The target is an MmcQ/YjbR family DNA-binding protein from Enterococcus.

Target sequence: MSTVKRISEIEQRIQSFMDYGGTLPGAKSYYRVDWDTNYFEVAGKMFGMLSVQGSLSAIITLKNLPEKNEELREVYPGTVIPGYYANKTHWNSIYLQTTAFSDEGICQLILDSYQLVVAKLTKKHSKHYFLKGRV

Starting binder sequence: NEYAKELKEIADNFDGKEAFQKLVELLEKINGEAIEAIKEEDIEAVEEEIEEDGGDLSMFELIDKLIELLKKSGSSSSKKAIKILKSLMKESR

This is the structural model for those sequences.
């Protein structure tokens, strides 16, 4: 497979994950000019970051339970790393060039990250204005 | 840039309140006037928020909190400091 085709597939992954993350109730997915990064947030809290350019170094950074993050890094060494520019216990980064995860597998991890962030907002008795209205 | 290397070192080795304190220290080296313009009680309030969140924030979220403190102070030094922080964040990555 040519490098050009690999980069194109990574670019398509980036767009797909931006689209998916933006469908979650109350979520926003957008390019942050000030950080030069794609950003996922809900009620003002980040639930993910995503590389802007399709490259072999492109990553998605997502929150998960500490034990799950450690398991993923052990099972997928070199593919899953501790969160880049994020808490190393609660966040992992995944290289998008990987074939070890399907798009659906990564979308499940996006959903998992979103749900953890929303659950923490609920414990703080946050209003649920942005948790409904999207399917 | 030596400050961008320091920022990356903070991102790689520290989390939560400690990472935020290191960011404040770094900004003090870069622009001490901007830090002096921020009320100490406002810094302490942000540190408390970070601890209540369990320290699981990204560097982007920590820097966003520092930028909000700089915006609240409103000085010309603070505006320059915000631009420098954004530039360092991009360069360090």
């Amino acid at each position: 497979m040519s490098t050009v085709k690999r980069i194109s597939e990574i670019e398509q992954r980036i767009q797909s994950f931006m689209d998916y993350g933006g469908t979650l109730p109350g979520a926003k997915s957008y390019y942050r000019v000030d950080w030069d990064t794609n950003y996922f947030e809900v009620a003002g809290k980040m639930f993910g970051m995503l590389s802007v350019q399709g490259s072999l170094s492109a990553i998605i950074t997502l929150k998960n339970l500490p034990e799950k993050n450690e398991e993923l890094r052990e099972v997928y060494p070199g593919t899953v790393i501790p969160g880049y520019y994020a808490n190393k216990t609660h966040w992992n980064s995944i290289y998008l060039q990987t074939t070890a995860f399907s798009d659906e597998g990564i979308c499940q991890l996006i959903l998992d990250s979103y749900q953890l962030v929303v659950a923490k907002l609920t414990k703080k008795h946050s209003k649920h204005y942005f948790l409904k209205g999207r399917v | 840039n030596e400050y961008a290397k320091e920022l990356k070192e903070i991102a790689d080795n520290f989390d939560g309140k400690e990472a935020f304190q290191k960011l404040v220290e770094l900004l003090e080296k870069i622009n001490g006037e901007a830090i002096e313009a921020i009320k100490e009680e406002d810094i302490e309030a942000v540190e408390e928020e970070i601890e209540e969140d369990g320290g699981d924030l990204s560097m982007f979220e920590l820097i966003d909190k520092l930028i909000e403190l700089l915006k609240k102070s409103g000085s010309s030094s603070s505006k320059k400091a915000i631009k420098i922080l954004k530039s360092l964040m991009k360069e360090s990555r």

All structures and binding effects here are computed predictions, not experimental measurements.

Does A11->W improve or worsen predicted binding? In the starting binder, our first reference, A11 in helix 1 rests against target Y85, and its backbone hydrogen-bonds to target K88.

Result: It worsens predicted binding, so the reference stays. Tryptophan still meets Y85 but loses the K88 bond, perhaps because its bulk displaces the helix.

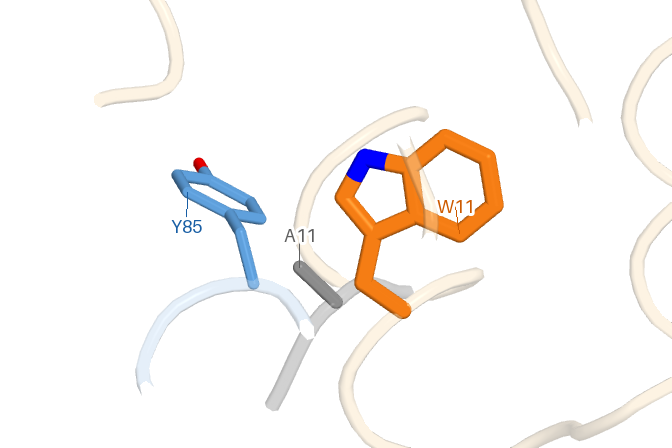
A11->W beside target Y85, with the old side chain gray, the new one orange and target residues blue, as in every close-up. The close-ups each come from a single predicted structure, whose polar contacts are dashed; some don't hold up in repeat predictions, and the text doesn't count them.

Would D56->N/R93->F give the target a stronger predicted partner? Binder loop residue D56 forms salt bridges with target K63 and K120 and contacts H90 and W91. The binder's terminal R93 hydrogen-bonds to the target backbone at W35 and D36 and lies against Y84 and Y85.

Result: No, a far weaker one is predicted. N56 gains a hydrogen bond to H90 but forfeits the salt bridges, and F93 touches only Y84. Either replacement could be responsible.

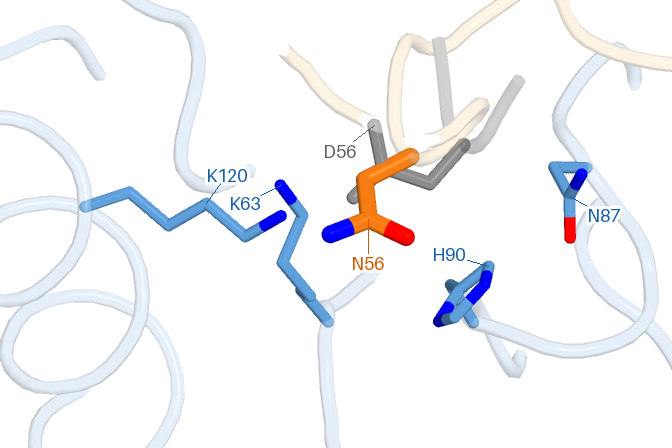
D56->N among target K63, N87, H90 and K120.

Does D53->W/E61->W help, hurt or make no difference? Binder D53, in helix 4, pairs with target K45 and K124, while binder E61, in helix 5, touches target M46 and hydrogen-bonds to its backbone.

Result: It hurts predicted binding. W53 lies against target K45, L121 and K124, and W61 turns to target W35. Aromatic packing seems a poor exchange for the polar bonds.

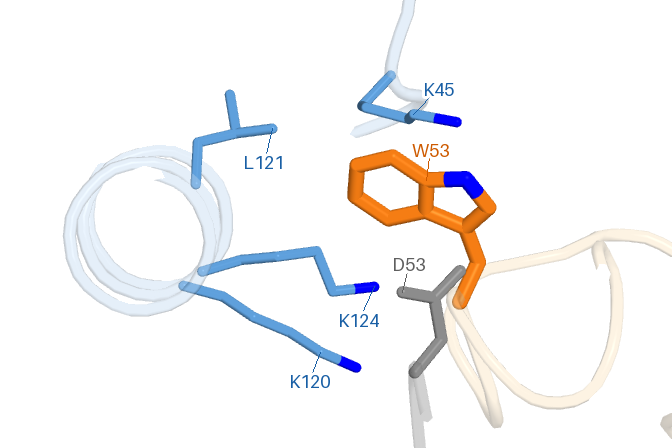
D53->W with target K45, K120, L121 and K124.

How does D56->F/S92->V change modelled binding? Binder D56 pairs with target K63 and K120, and binder S92, in helix 6, hydrogen-bonds to target Y85.

Result: It erodes modelled binding severely. F56 touches the lysines without balancing their charge, and V92 meets Y85 without hydrogen-bonding to it. Both losses may contribute.

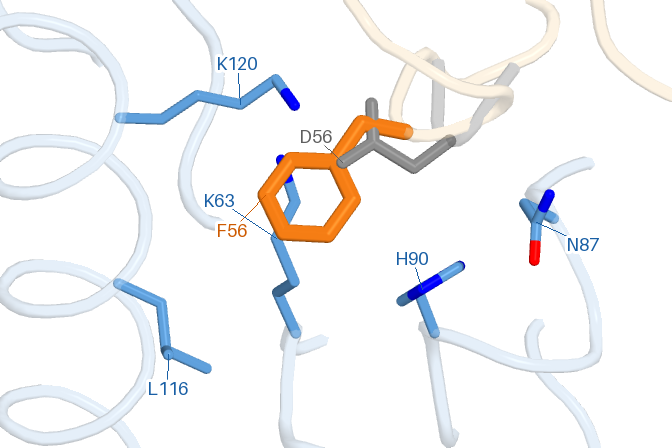
D56->F amid target K63, N87, H90, L116 and K120.

Is L57->G expected to improve or worsen binding? This binder loop leucine only grazes target A86 and N87.

Result: Predicted binding improves, and this design becomes the reference. G57 makes a backbone-to-backbone hydrogen bond with N87, and binder F60 gains contact with target Y39 and M46. Glycine's small size and flexibility probably let the loop settle more comfortably.

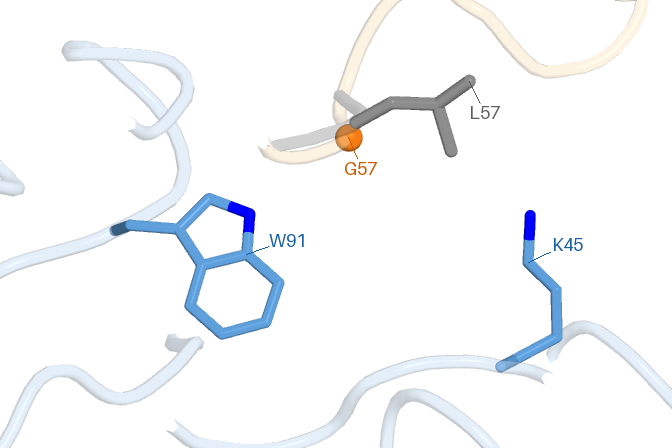
L57->G near target K45 and W91.

Does I63->L make a stronger predicted partner than the reference? Binder I63, in helix 5, leans on target W35.

Result: No, an equivalent one is predicted, and I63 stays. Leucine also reaches W35, suggesting that either hydrophobic shape serves.

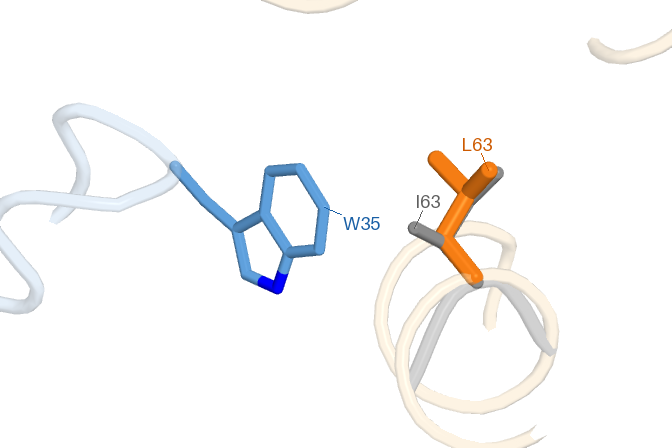
I63->L beside target W35.

How would you rate G57->F: helpful, harmful or neutral? Binder G57 holds target N87 through its backbone.

Result: Harmful, in the prediction. The hydrogen bond disappears, and the ring merely brushes target K45 and N87. A side chain here may restrict the loop for little return.

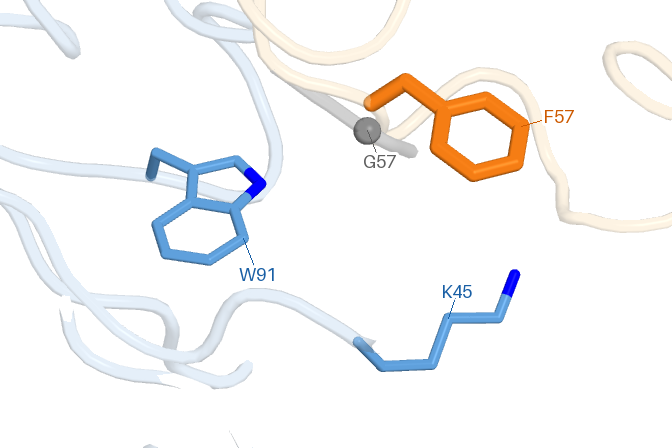
G57->F near target K45 and W91.

What does R93->S do to predicted binding? In the reference, binder R93 hydrogen-bonds with target W35 and Y84 and rests on Y85.

Result: Predicted binding falls sharply. Serine only skims W35, apparently too short to replace arginine's packing and hydrogen bonding.

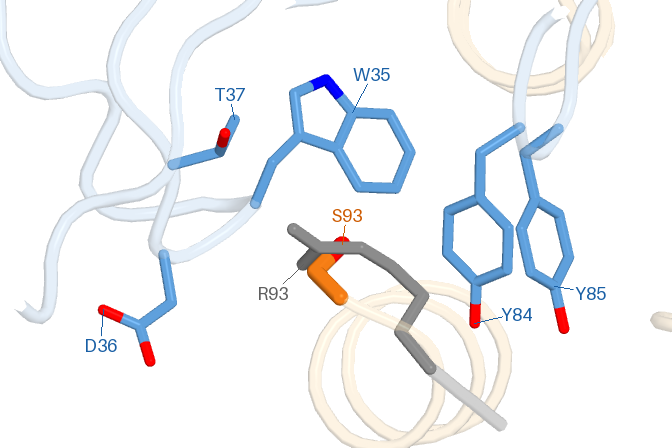
R93->S with target W35, D36, T37, Y84 and Y85.

Can you tell whether K8->H/I63->V improves or worsens modelled binding? Binder K8, in helix 1, scarcely reaches target Y84 and Y85, while binder I63 touches target W35.

Result: It worsens modelled binding. H8 engages the tyrosines, hydrogen-bonding to Y85, and V63 keeps W35. The cost may lie elsewhere: binder A11 loses target K88, and binder F60 loses target Y39 and M46.

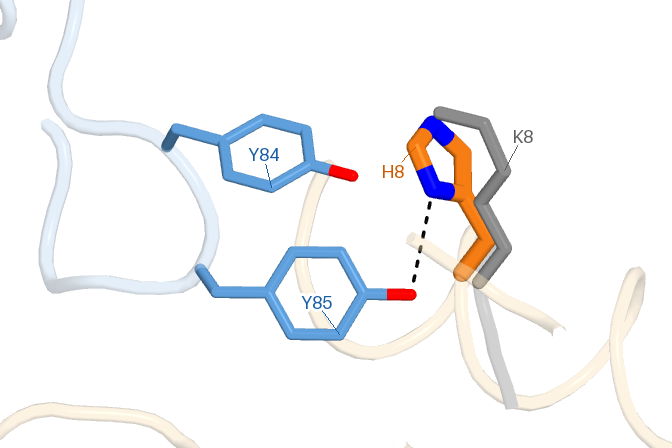
K8->H beside target Y84 and Y85.

Could A11->L yield a stronger predicted partner? Binder A11 sits against target Y85, with its backbone bonded to target K88.

Result: No, a much weaker one is expected. Like tryptophan, leucine retains Y85 but loses the K88 bond, which suggests there is room only for a small residue.

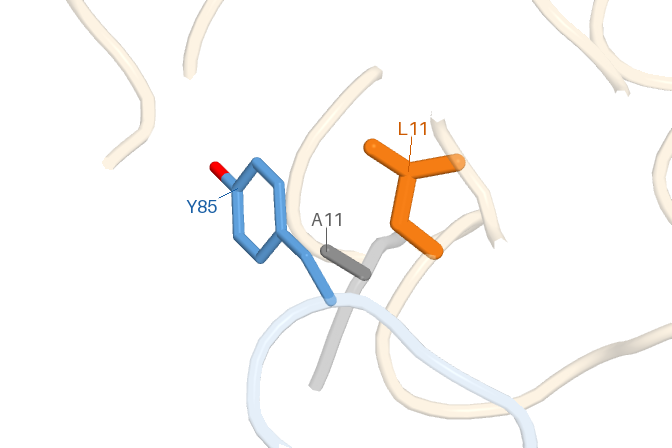
A11->L against target Y85.

Does D56->M/S92->F help, hurt or do neither? Binder D56 bridges to target K63 and K120, and binder S92 hydrogen-bonds to target Y85.

Result: It hurts predicted binding greatly. M56 keeps only a faint touch on target N87, and F92 meets Y85 without hydrogen bonds. Every step removing D56 has fared badly, pointing to its charge, though none changes it alone.

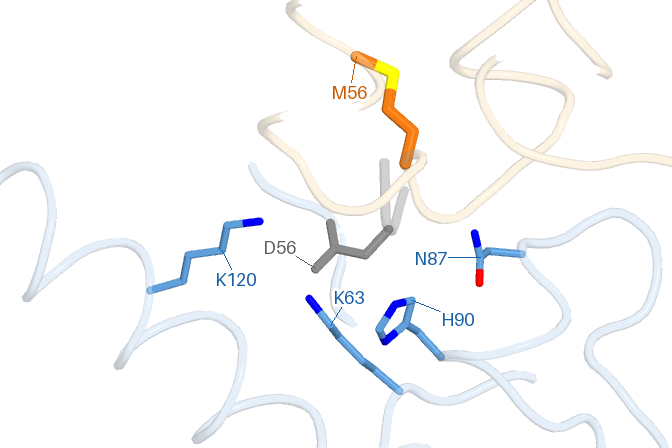
D56->M among target K63, N87, H90 and K120.

How does D15->E affect computed binding? Binder D15 lies in a loop against target N87.

Result: Computed binding stays about the same, and D15 is kept. The longer glutamate hydrogen-bonds to N87 and the backbone of target K88, yet these additions bring no evident benefit.

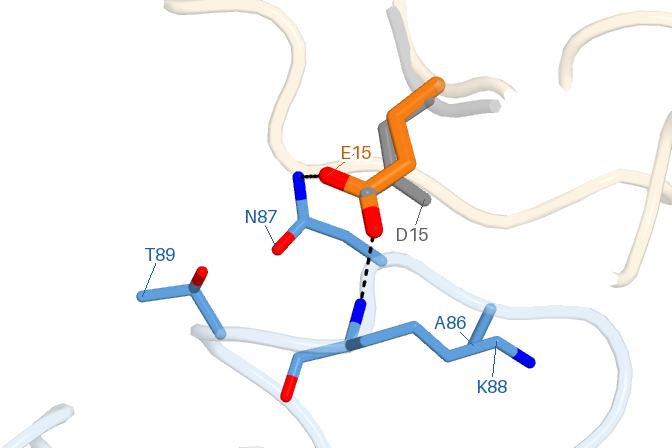
D15->E alongside target A86, N87, K88 and T89.

Will G57->V improve or worsen predicted binding? Binder G57 shares a backbone hydrogen bond with target N87.

Result: It worsens predicted binding. The bond survives, while binder F60 loses target M46. Glycine's advantage thus seems to go beyond that bond, perhaps to the loop shapes it permits.

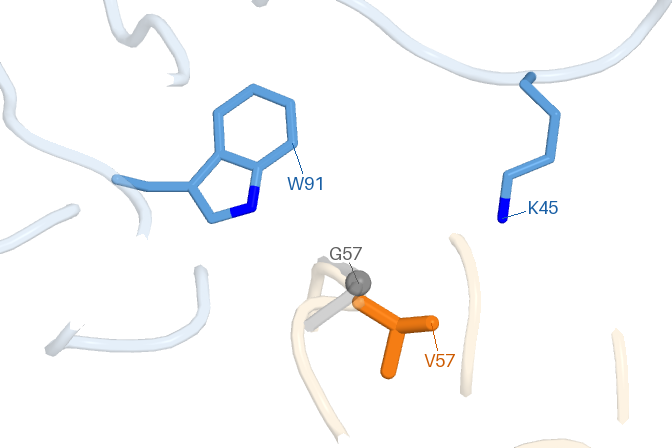
G57->V near target K45 and W91.

Does F60->P/M89->F offer the target a stronger modelled partner? Binder F60, early in helix 5, contacts target W35, T37, Y39, M46, M49 and Y85. Binder M89, in helix 6, touches W35 and Y85.

Result: Yes, a stronger one is predicted, and it becomes the reference. P60 retains only M49, F89 keeps W35 and Y85, and binder K86 gains a salt bridge with target D34. Proline may steady the helix's first turn, and phenylalanine may suit its aromatic neighbours, but this step cannot separate their effects.

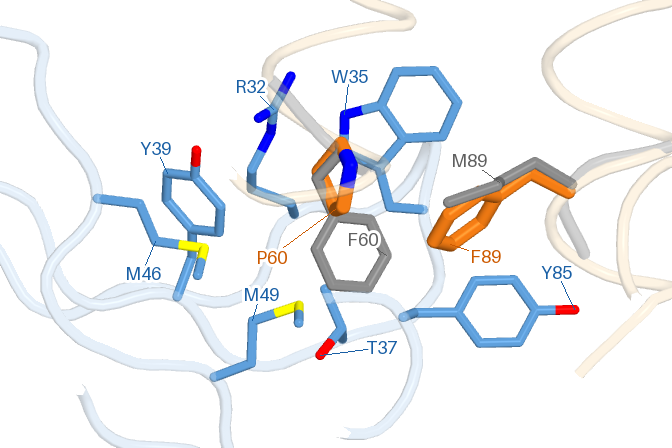
F60->P/M89->F with target R32, W35, T37, Y39, M46, M49 and Y85.

Is K8->E/G57->N helpful, harmful or neutral? Binder K8 lightly brushes target Y84 and Y85, and binder G57 bonds to the backbone of target N87.

Result: Harmful to predicted binding. E8 hardly reaches Y85, and N57 preserves the backbone bond. The contacts do not explain the decline, though it fits the loop's apparent preference for glycine.

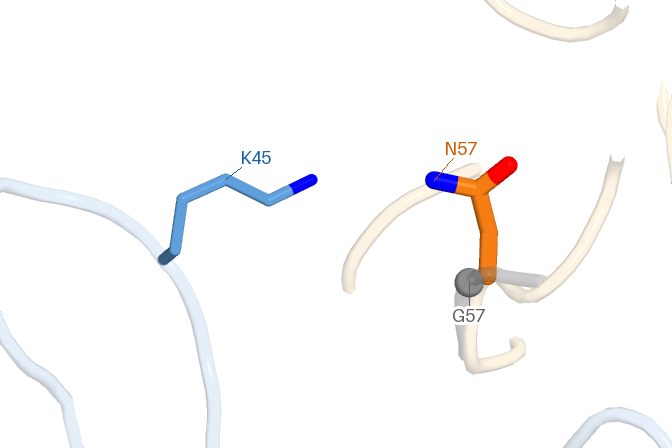
G57->N near target K45.

What is the expected effect of E61->I/I67->V on binding? In the binder's helix 5, E61 hydrogen-bonds to the backbone of target M46, and I67 rests on target W35.

Result: Expected binding drops steeply. I61 touches W35 and M46 without the hydrogen bond, and the shorter V67 has no lasting contact. Binder G57 also loses its bond to target N87, suggesting a wider shift that either replacement could cause.

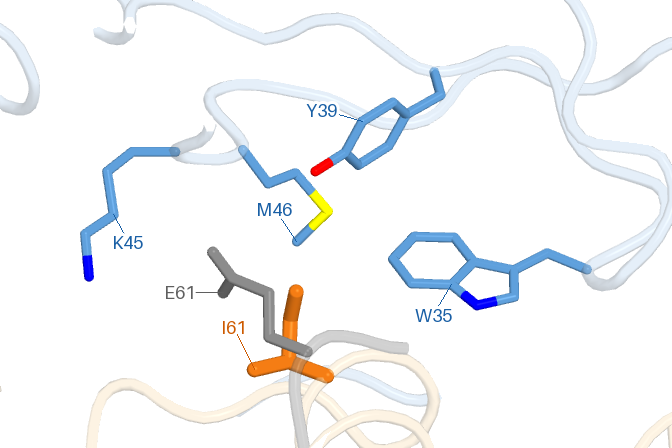
E61->I with target W35, Y39, K45 and M46.

Does K8->W improve or worsen computed binding? Binder K8 makes only glancing contact with target Y84 and Y85.

Result: It worsens computed binding. W8 settles against Y85, while binder A11 loses its bond to target K88, as in the step with H8. A ring here may nudge helix 1 out of place.

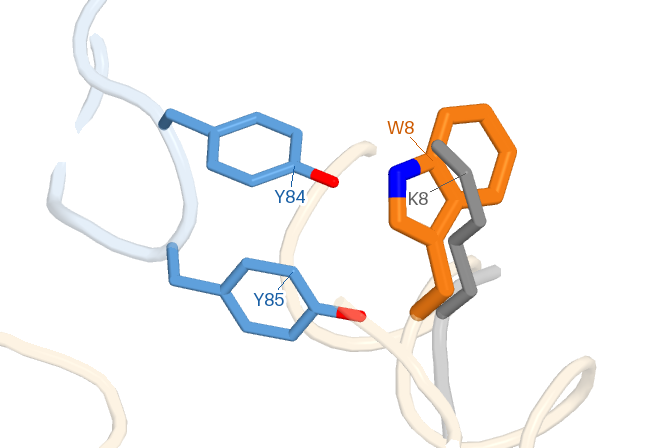
K8->W beside target Y84 and Y85.

The best design carries L57->G/F60->P/M89->F. It is predicted to bind far better than the starting binder, with a confidently modelled interface.

Final binder sequence: NEYAKELKEIADNFDGKEAFQKLVELLEKINGEAIEAIKEEDIEAVEEEIEEDGGDGSMPELIDKLIELLKKSGSSSSKKAIKILKSLFKESR

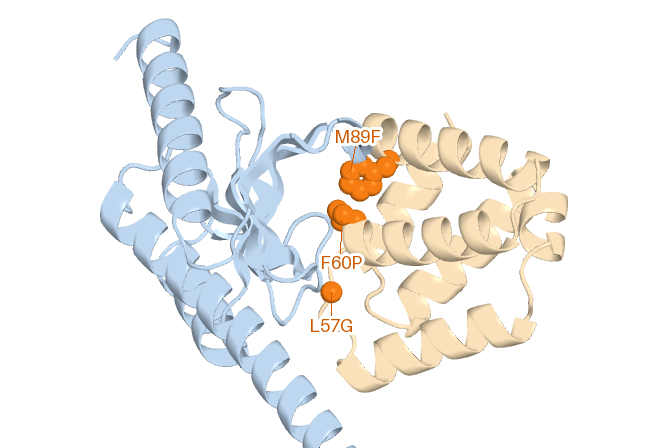
The final complex, with the target pale blue, the binder pale orange and the side chains that differ from the start as orange spheres.

What does this target want from a binder? The predictions favor a loop with acidic D56 facing target K63 and K120, followed by glycine at 57 along target N87. They also favor keeping the binder's flanking acids, D53 for target K124 and E61 for the backbone of target M46, although all these acids were replaced only in combinations.

Around target W35 and Y85, the predictions favor hydrophobic binder residues: isoleucine or leucine at 63, isoleucine at 67, and phenylalanine at 89 together with proline at 60. The binder's small A11, hydrogen-bonding S92 and long R93 complete that patch. The modelled outcomes argue against bulk at binder position 11, a ring at 8, a side chain at 57, shortening R93, and trading salt bridges or hydrogen bonds for hydrophobic contact alone.